# Interface edits in a nanobody directed at a U-box domain-containing protein

The target was a eukaryotic U-box domain-containing protein: EPPDDFFCPITTEVMSEPVMAADGQSYERSAIERWLATKSTSPLTGEALENTGLFPNYSLRRMIRQWQE

The starting binder was a 123-residue nanobody: QVQLVETGGGLVQPGGSLRLSCTASGFDILFYATYWVRQAPGKGLEWLSEIRTLAGSTSYADSVKGRFTISRDNAKNTLYLQMNSLQPDDTAVYFCAKRQHTASGRSRDLDYWGQGTQVTVSS

Predicted starting complex, target first:
Amino acid sequence: EPPDDFFCPITTEVMSEPVMAADGQSYERSAIERWLATKSTSPLTGEALENTGLFPNYSLRRMIRQWQE
Amino acid sequence: QVQLVETGGGLVQPGGSLRLSCTASGFDILFYATYWVRQAPGKGLEWLSEIRTLAGSTSYADSVKGRFTISRDNAKNTLYLQMNSLQPDDTAVYFCAKRQHTASGRSRDLDYWGQGTQVTVSS
Repeated sequence: EPPDDFFCPITTEVMSEPVMAADGQSYERSAIERWLATKSTSPLTGEALENTGLFPNYSLRRMIRQWQE
Repeated sequence: QVQLVETGGGLVQPGGSLRLSCTASGFDILFYATYWVRQAPGKGLEWLSEIRTLAGSTSYADSVKGRFTISRDNAKNTLYLQMNSLQPDDTAVYFCAKRQHTASGRSRDLDYWGQGTQVTVSS
């Protein structure tokens, strides 16, 4: 079974395109983009995010893909 | 404030159908896994069905698979449970619930529940 770190907090599914948000957590890109379209808070804590930037988490994506092979 | 309000319960004869509704406020149902459970008289809680966020994939307990269908209407912020082929042992209080977001993406004890709606299946 996949490690807990591979699951998106929003979708509860293994991520295919993990991106890191300003709260330090990785999310499925499509999920966090939809969240940020109308909100500026952390999906985990409810607190305001310092910014809405998203950064690809390439190492996590690689680990996920290796696990799935 | 998170609130879940179940409606649509009532008395129905064996073989009948009901549709339960769960109207959510205080959160956007699109972004949270939501599910139905029931509690029959003198018994523990029984998980029935869940619909996940966004794409809305669904899952069902074996006891209701094929008879119950979970769905939602995101514009109305409402979760539904269509119950067909009801039998006396489906008599229970039915609750809808909201999973909390967690770092692991797994369920937690902090889930929020509605007050429930009574379903009684009897002649």

The site on the target comprised an acidic N-terminus (Glu1, Asp4), a loop from Phe7 to Glu13, a helical face (Ala31, Arg34, Trp35) and loop residues Lys39, Pro43 and Leu44. Numbering is sequential along each chain and follows no antibody scheme.

Each round edited the baseline, the best design up to that point. Nothing was assayed; all structures and effects on binding were predicted by a model.

## Round 1: F31Y + R52A

Phe31 in CDR1 lay against target Arg34 and Trp35, and Arg52 in CDR2 against target Glu13. The edits were predicted to impair binding. No reliable pose emerged, leaving the cause uncertain.

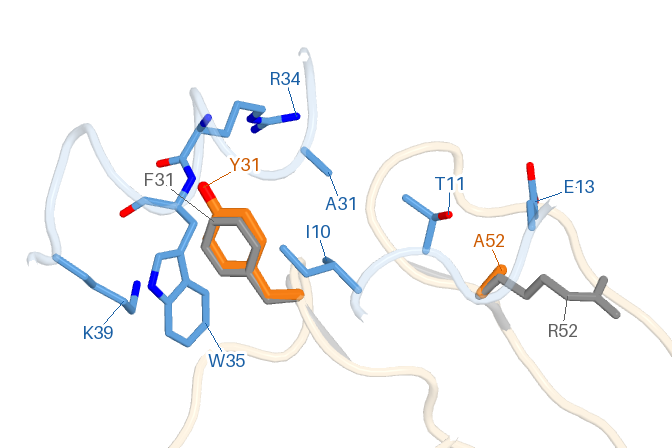
F31Y + R52A overlaid on the baseline pose, with old side chains gray, new ones orange, and target residues, including Glu13, Arg34 and Trp35, blue. Dashes in these pictures mark polar contacts in a single prediction; the discussion ignores those that don't recur across predictions.

## Round 2: D28W + Y32W

In CDR1, Asp28 formed a salt bridge with target Lys39, while Tyr32 grazed target Trp35. The calculation disfavored the two tryptophans and could not place the variant confidently. Lost charge pairing or added bulk may have contributed.

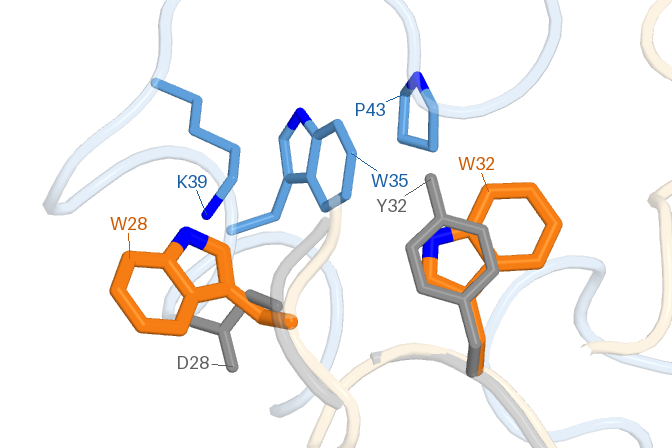
D28W + Y32W overlaid on the baseline pose beside target Trp35, Lys39 and Pro43.

## Round 3: A55S + H101M

Ala55 in CDR2 had no stable contact. His101 in CDR3 touched target Ile10, Trp35 and Pro43, hydrogen-bonding to the proline's backbone. Predicted affinity rose sharply, and both edits entered the baseline.

Met101 nestled among target Pro9, Ile10, Pro43 and Leu44, while Ser55 only brushed target Glu13. Binder Arg108 gained contact with target Thr12, although binder Arg52 and Ser57 lost theirs with Glu13. A flexible, nonpolar methionine plausibly suited this hydrophobic patch better than histidine, but neither edit was tested alone.

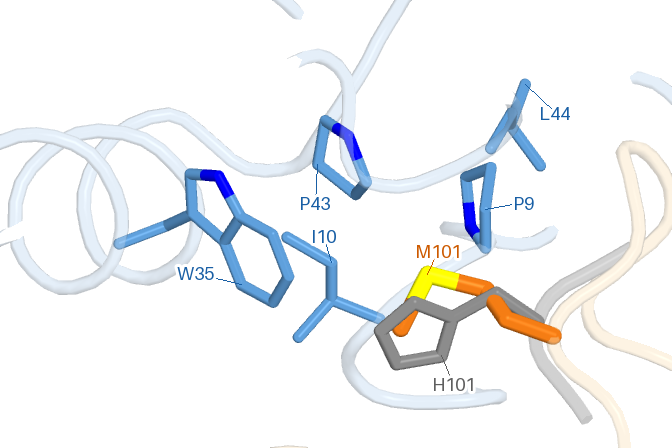
H101M among target Pro9, Ile10, Trp35, Pro43 and Leu44.

## Round 4: Y32I + S104Y

Tyr32 lightly touched target Trp35, and Ser104 in CDR3 rested on target Asp4. The modelled interface deteriorated. Tyr104 still met Asp4, but Ile32 had no stable partner and binder Arg108 left target Thr12, suggesting that packing was lost without compensation.

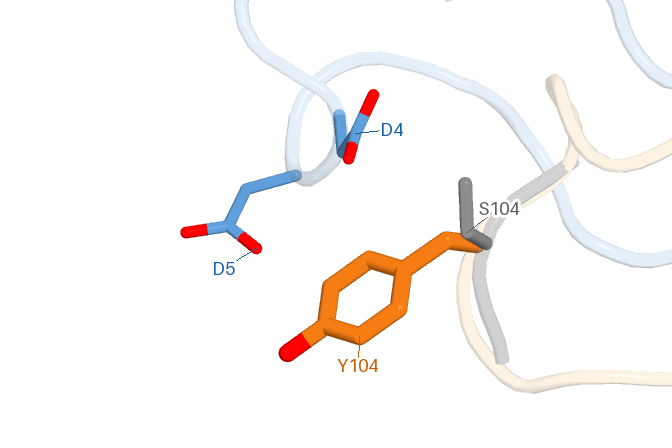
S104Y beside target Asp4 and Asp5.

## Round 5: G105W + R106L

In CDR3, Gly105 skimmed target Phe7, Cys8, Pro9 and Thr12. Arg106 was salt-bridged to target Asp4, lay against Phe7 and hydrogen-bonded to the Pro2 backbone. The pair was predicted to be strongly deleterious. No dependable pose resulted, but leucine cannot reproduce those polar bonds, and tryptophan may have crowded the target loop.

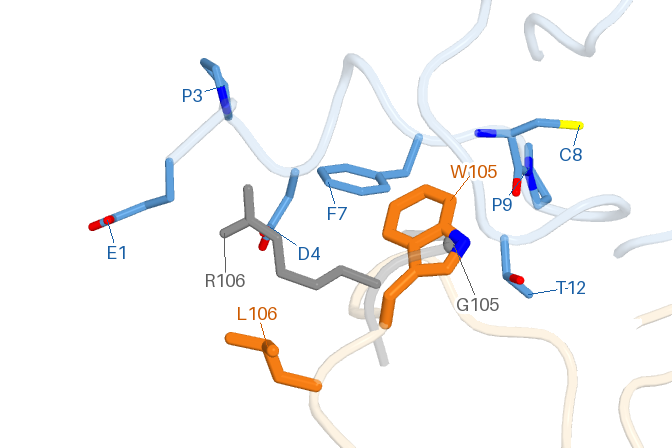
G105W + R106L overlaid on the baseline pose near target Asp4, Phe7 and Pro9.

## Round 6: A103Y + R108Q

Ala103 in CDR3 made glancing contact with target Phe7, Pro9, Gln25 and Leu44, and Arg108 leaned on target Thr12. Predicted affinity fell. Tyr103 settled against Gln25 and Leu44, but Gln108 held no lasting contact, a loss that perhaps outweighed the gain.

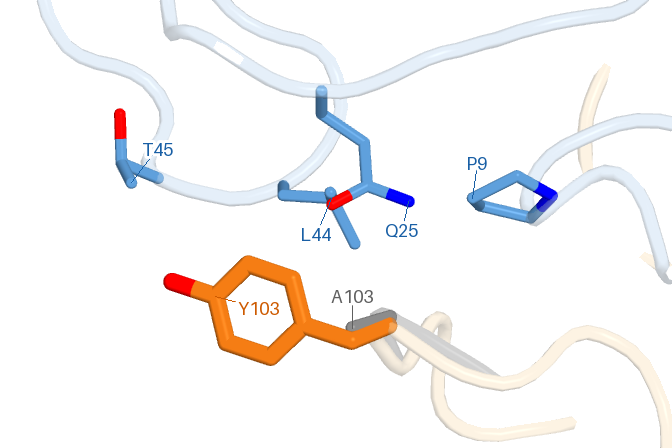
A103Y beside target Pro9, Gln25 and Leu44.

## Round 7: T53L + A103V

Thr53 in CDR2 touched target Ile10 and hydrogen-bonded to its backbone, while Ala103 lay loosely near target Pro9, Gln25 and Leu44. The calculation strongly disfavored the variant. Its placement was uncertain; one of the larger side chains may have lacked room.

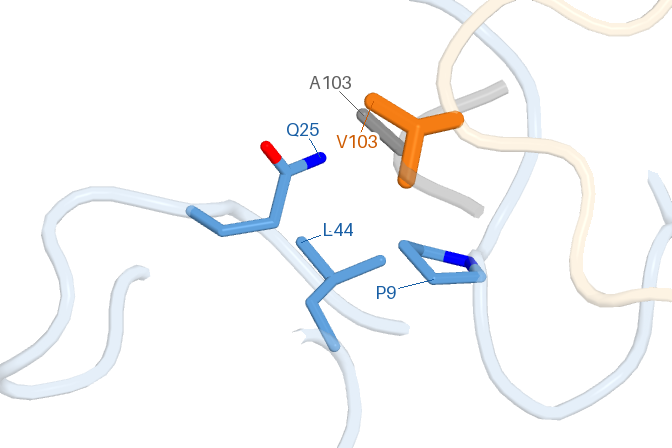
A103V near target Pro9, Gln25 and Leu44.

## Round 8: R99K + R106Q

Arg99 in CDR3 hydrogen-bonded to the backbone of target Pro9 and contacted Thr12, while Arg106 engaged target Pro2, Asp4 and Phe7. The edits were predicted to impair binding severely, and no pose was trustworthy. Lysine keeps the charge and glutamine can donate hydrogen bonds, but arginine's guanidinium group may have mattered at either position.

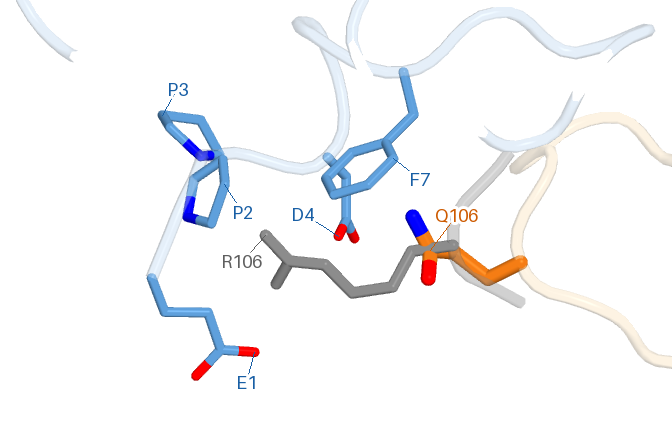
R106Q beside target Glu1, Pro2, Asp4 and Phe7.

## Round 9: T53A + T102S

Thr53 was hydrogen-bonded to the backbone of target Ile10, and Thr102 in CDR3 grazed target Pro9 and Leu44. The modelled interface improved greatly, and both edits were carried forward.

Ala53 lost the hydrogen bond but stayed against Ile10, which binder Leu54 now also reached. Ser102 kept the same faint contacts. A smaller residue at position 53 may have let CDR2 settle more closely around the hydrophobic isoleucine, although the two edits were not separated.

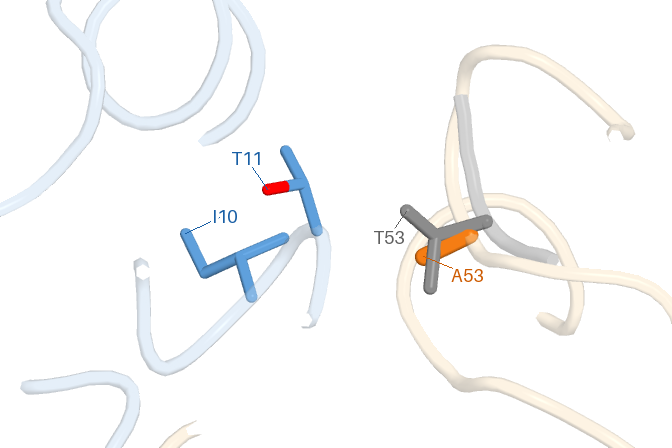
T53A beside target Ile10 and Thr11.

## Round 10: S102L + S104Y

Both serines made marginal contacts, Ser102 with target Pro9 and Leu44, and Ser104 with target Asp4. Predicted affinity fell steeply.

Leu102 remained peripheral, whereas Tyr104 met target Asp5 and Gln25 and hydrogen-bonded to the Gly24 backbone. Meanwhile, binder Tyr32 lost its packing against target Trp35, Arg99 its hydrogen bond to target Pro9, and Arg106 its salt bridge to target Glu1. Accommodating the larger residues probably shifted the binder.

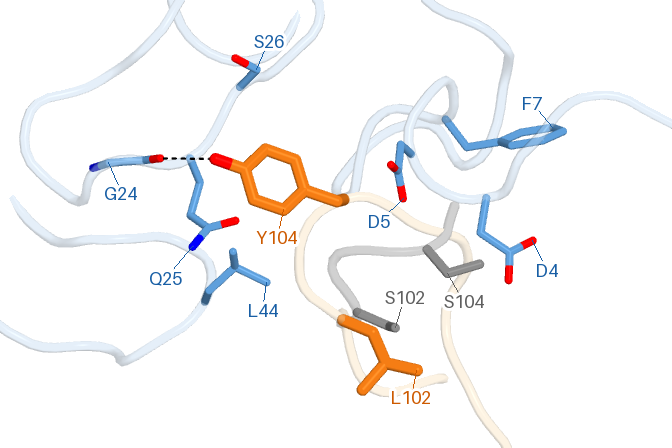
S102L + S104Y near target Asp5, Gly24, Gln25 and Leu44, with the baseline binder overlaid on the new pose.

## Round 11: D28K + L54Q

Asp28 now only brushed target Lys39, while Leu54 in CDR2 sat among target Ile10, Ala31 and Arg34. The combination was predicted to be highly deleterious and gave no convincing pose. Charge repulsion near Lys39 and a polar amide in a largely nonpolar niche were both possible causes.

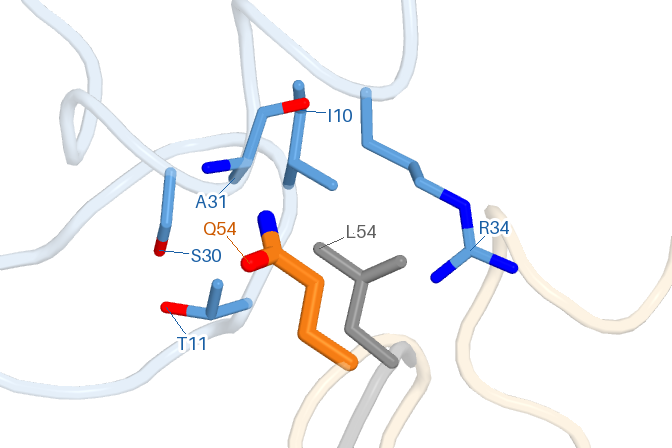
L54Q overlaid on the baseline pose near target Ile10, Ala31 and Arg34.

## Round 12: R52N + L54T

In this baseline Arg52 formed a salt bridge with target Glu13, and Leu54 spanned target Ile10 and the helix. The calculation heavily disfavored the edits. The pose was unresolved, but asparagine lacks the charge and threonine the hydrophobic reach that these contacts probably required.

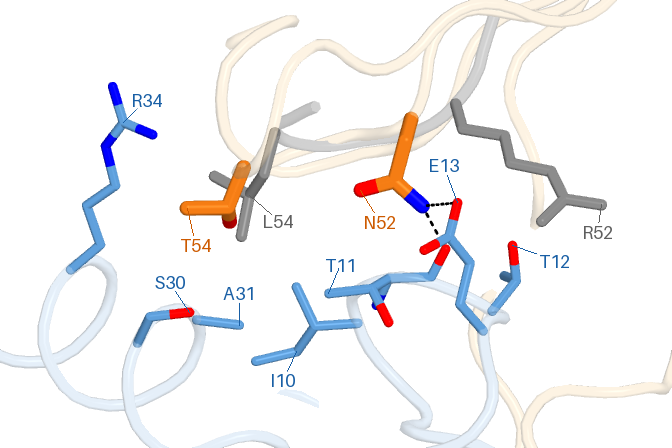
R52N + L54T near target Ile10, Glu13, Ala31 and Arg34.

## Round 13: S102T + S107R

Ser102 skimmed target Pro9 and Leu44, and Ser107 in CDR3 had no consistent partner. The edits were predicted to be roughly neutral and were not retained.

Contacts at both positions were unchanged, though binder Ser104 and Gly105 gained hydrogen bonds to the backbones of target Asp4 and Phe7, respectively. Tolerance of the restored threonine hinted that T53A mattered more in round 9.

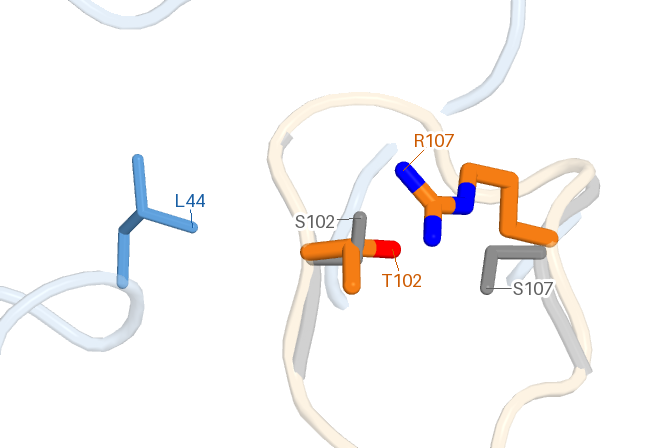
S102T + S107R shown with target Leu44.

## Round 14: R52W + G105S

Arg52 paired with target Glu13, and Gly105 lay lightly along target Asp4 and the Phe7 loop. Predicted affinity dropped sharply, with no secure placement of the binder. Removing the charge or adding a side chain beside the loop could account for this.

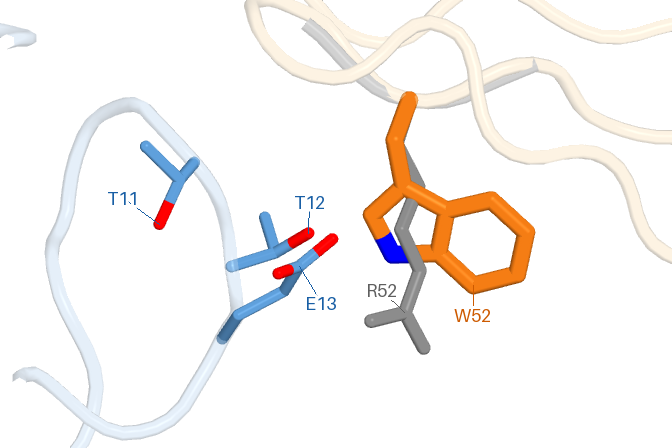
R52W overlaid on the baseline pose beside target Thr11, Thr12 and Glu13.

## Round 15: F31M + M101F

Phe31 contacted target Arg34, Trp35 and Lys39, and Met101 occupied the patch formed by target Pro9, Ile10, Pro43 and Leu44. The exchange was predicted to impair binding greatly. No reliable pose was found, but since both positions stayed hydrophobic, shape probably mattered.

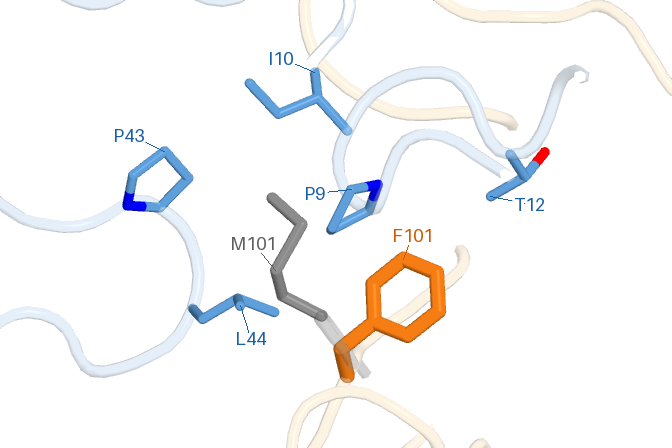
M101F among target Pro9, Ile10, Pro43 and Leu44.

## Round 16: M101Y + G105D

Met101 sat in the same patch, and Gly105 bordered target Phe7, Cys8 and Pro9. The variant was strongly disfavored by the calculation, and its pose remained doubtful. Both edits added bulk and polarity beside largely nonpolar surfaces, a likely mismatch.

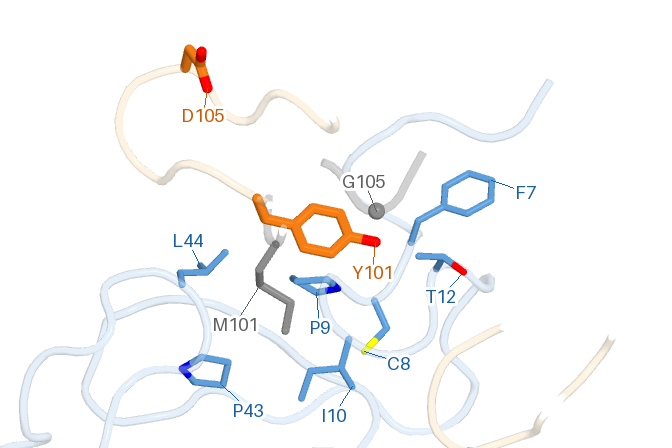
M101Y + G105D overlaid on the baseline pose near target Phe7, Pro9, Ile10 and Leu44.

## Round 17: L30Y + M101F

Leu30 in CDR1 rested on target Arg34, while Met101 bridged the target's Pro9 and Pro43 loops. The modelled interface deteriorated markedly.

Tyr30 kept the Arg34 contact and added a hydrogen bond. Phe101 touched target Ile10, Trp35 and Pro43, as histidine had, giving up Pro9 and Leu44. Binder Arg52 traded its salt bridge with target Glu13 for hydrogen bonds to Thr12. A rigid ring may have been unable to follow methionine into the patch.

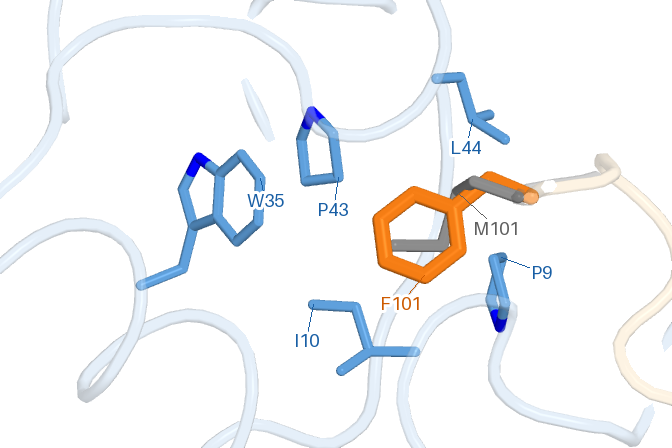
M101F shown with target Pro9, Ile10, Trp35, Pro43 and Leu44.

## Round 18: R52Y + G105A

Arg52 held its salt bridge to target Glu13, and Gly105 grazed the target's Phe7 loop. The pair was predicted to be severely deleterious and yielded no credible pose. The charge may have been needed, or even a methyl group at position 105 may have been too large.

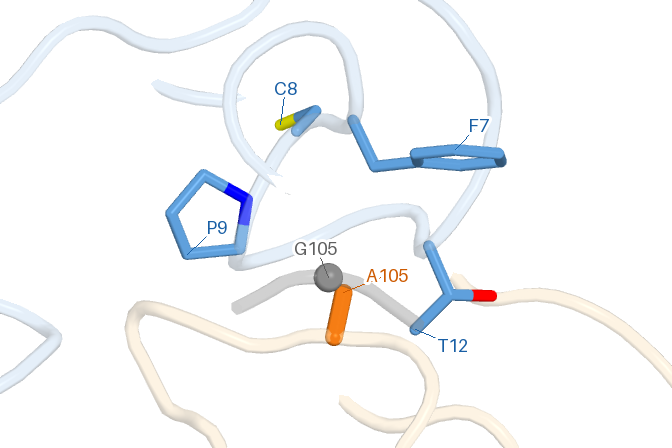
G105A beside target Phe7, Cys8, Pro9 and Thr12.

## The final design and the target's preferences

The best design, predicted to bind far better than the start, carried T53A + A55S + H101M + T102S: QVQLVETGGGLVQPGGSLRLSCTASGFDILFYATYWVRQAPGKGLEWLSEIRALSGSTSYADSVKGRFTISRDNAKNTLYLQMNSLQPDDTAVYFCAKRQMSASGRSRDLDYWGQGTQVTVSS

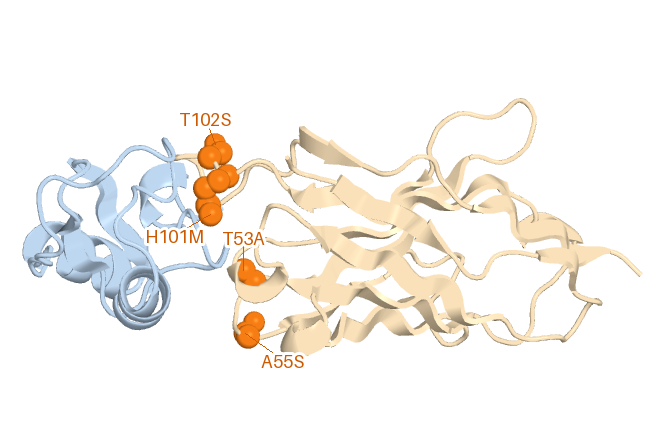
The whole final complex, with the target pale blue, the binder pale orange and side chains that differ from the start as orange spheres.

The predictions favored a hydrophobic centre around target Ile10, with a flexible methionine at binder position 101, a small alanine at 53 and leucine at 54. Alongside, binder Leu30 and the aromatic Phe31 and Tyr32 covered target Arg34 and Trp35.

Arginines suited the polar rim. Binder Arg106 paired with target Glu1 and Asp4, and Arg52 with target Glu13, which also accepted a hydrogen bond from binder Ser55. Arg99 bonded to the target's Pro9 backbone and, with Arg108, contacted target Thr12.

The calculation disfavored variants that replaced these arginines, put an aromatic ring at 101, made 54 polar, enlarged 53, 103 or 104, or gave Gly105 a side chain. Because edits came in pairs, these preferences remain inferences. Overall, the predictions favored close fit and preserved charge pairing over extra contacts from bulkier residues.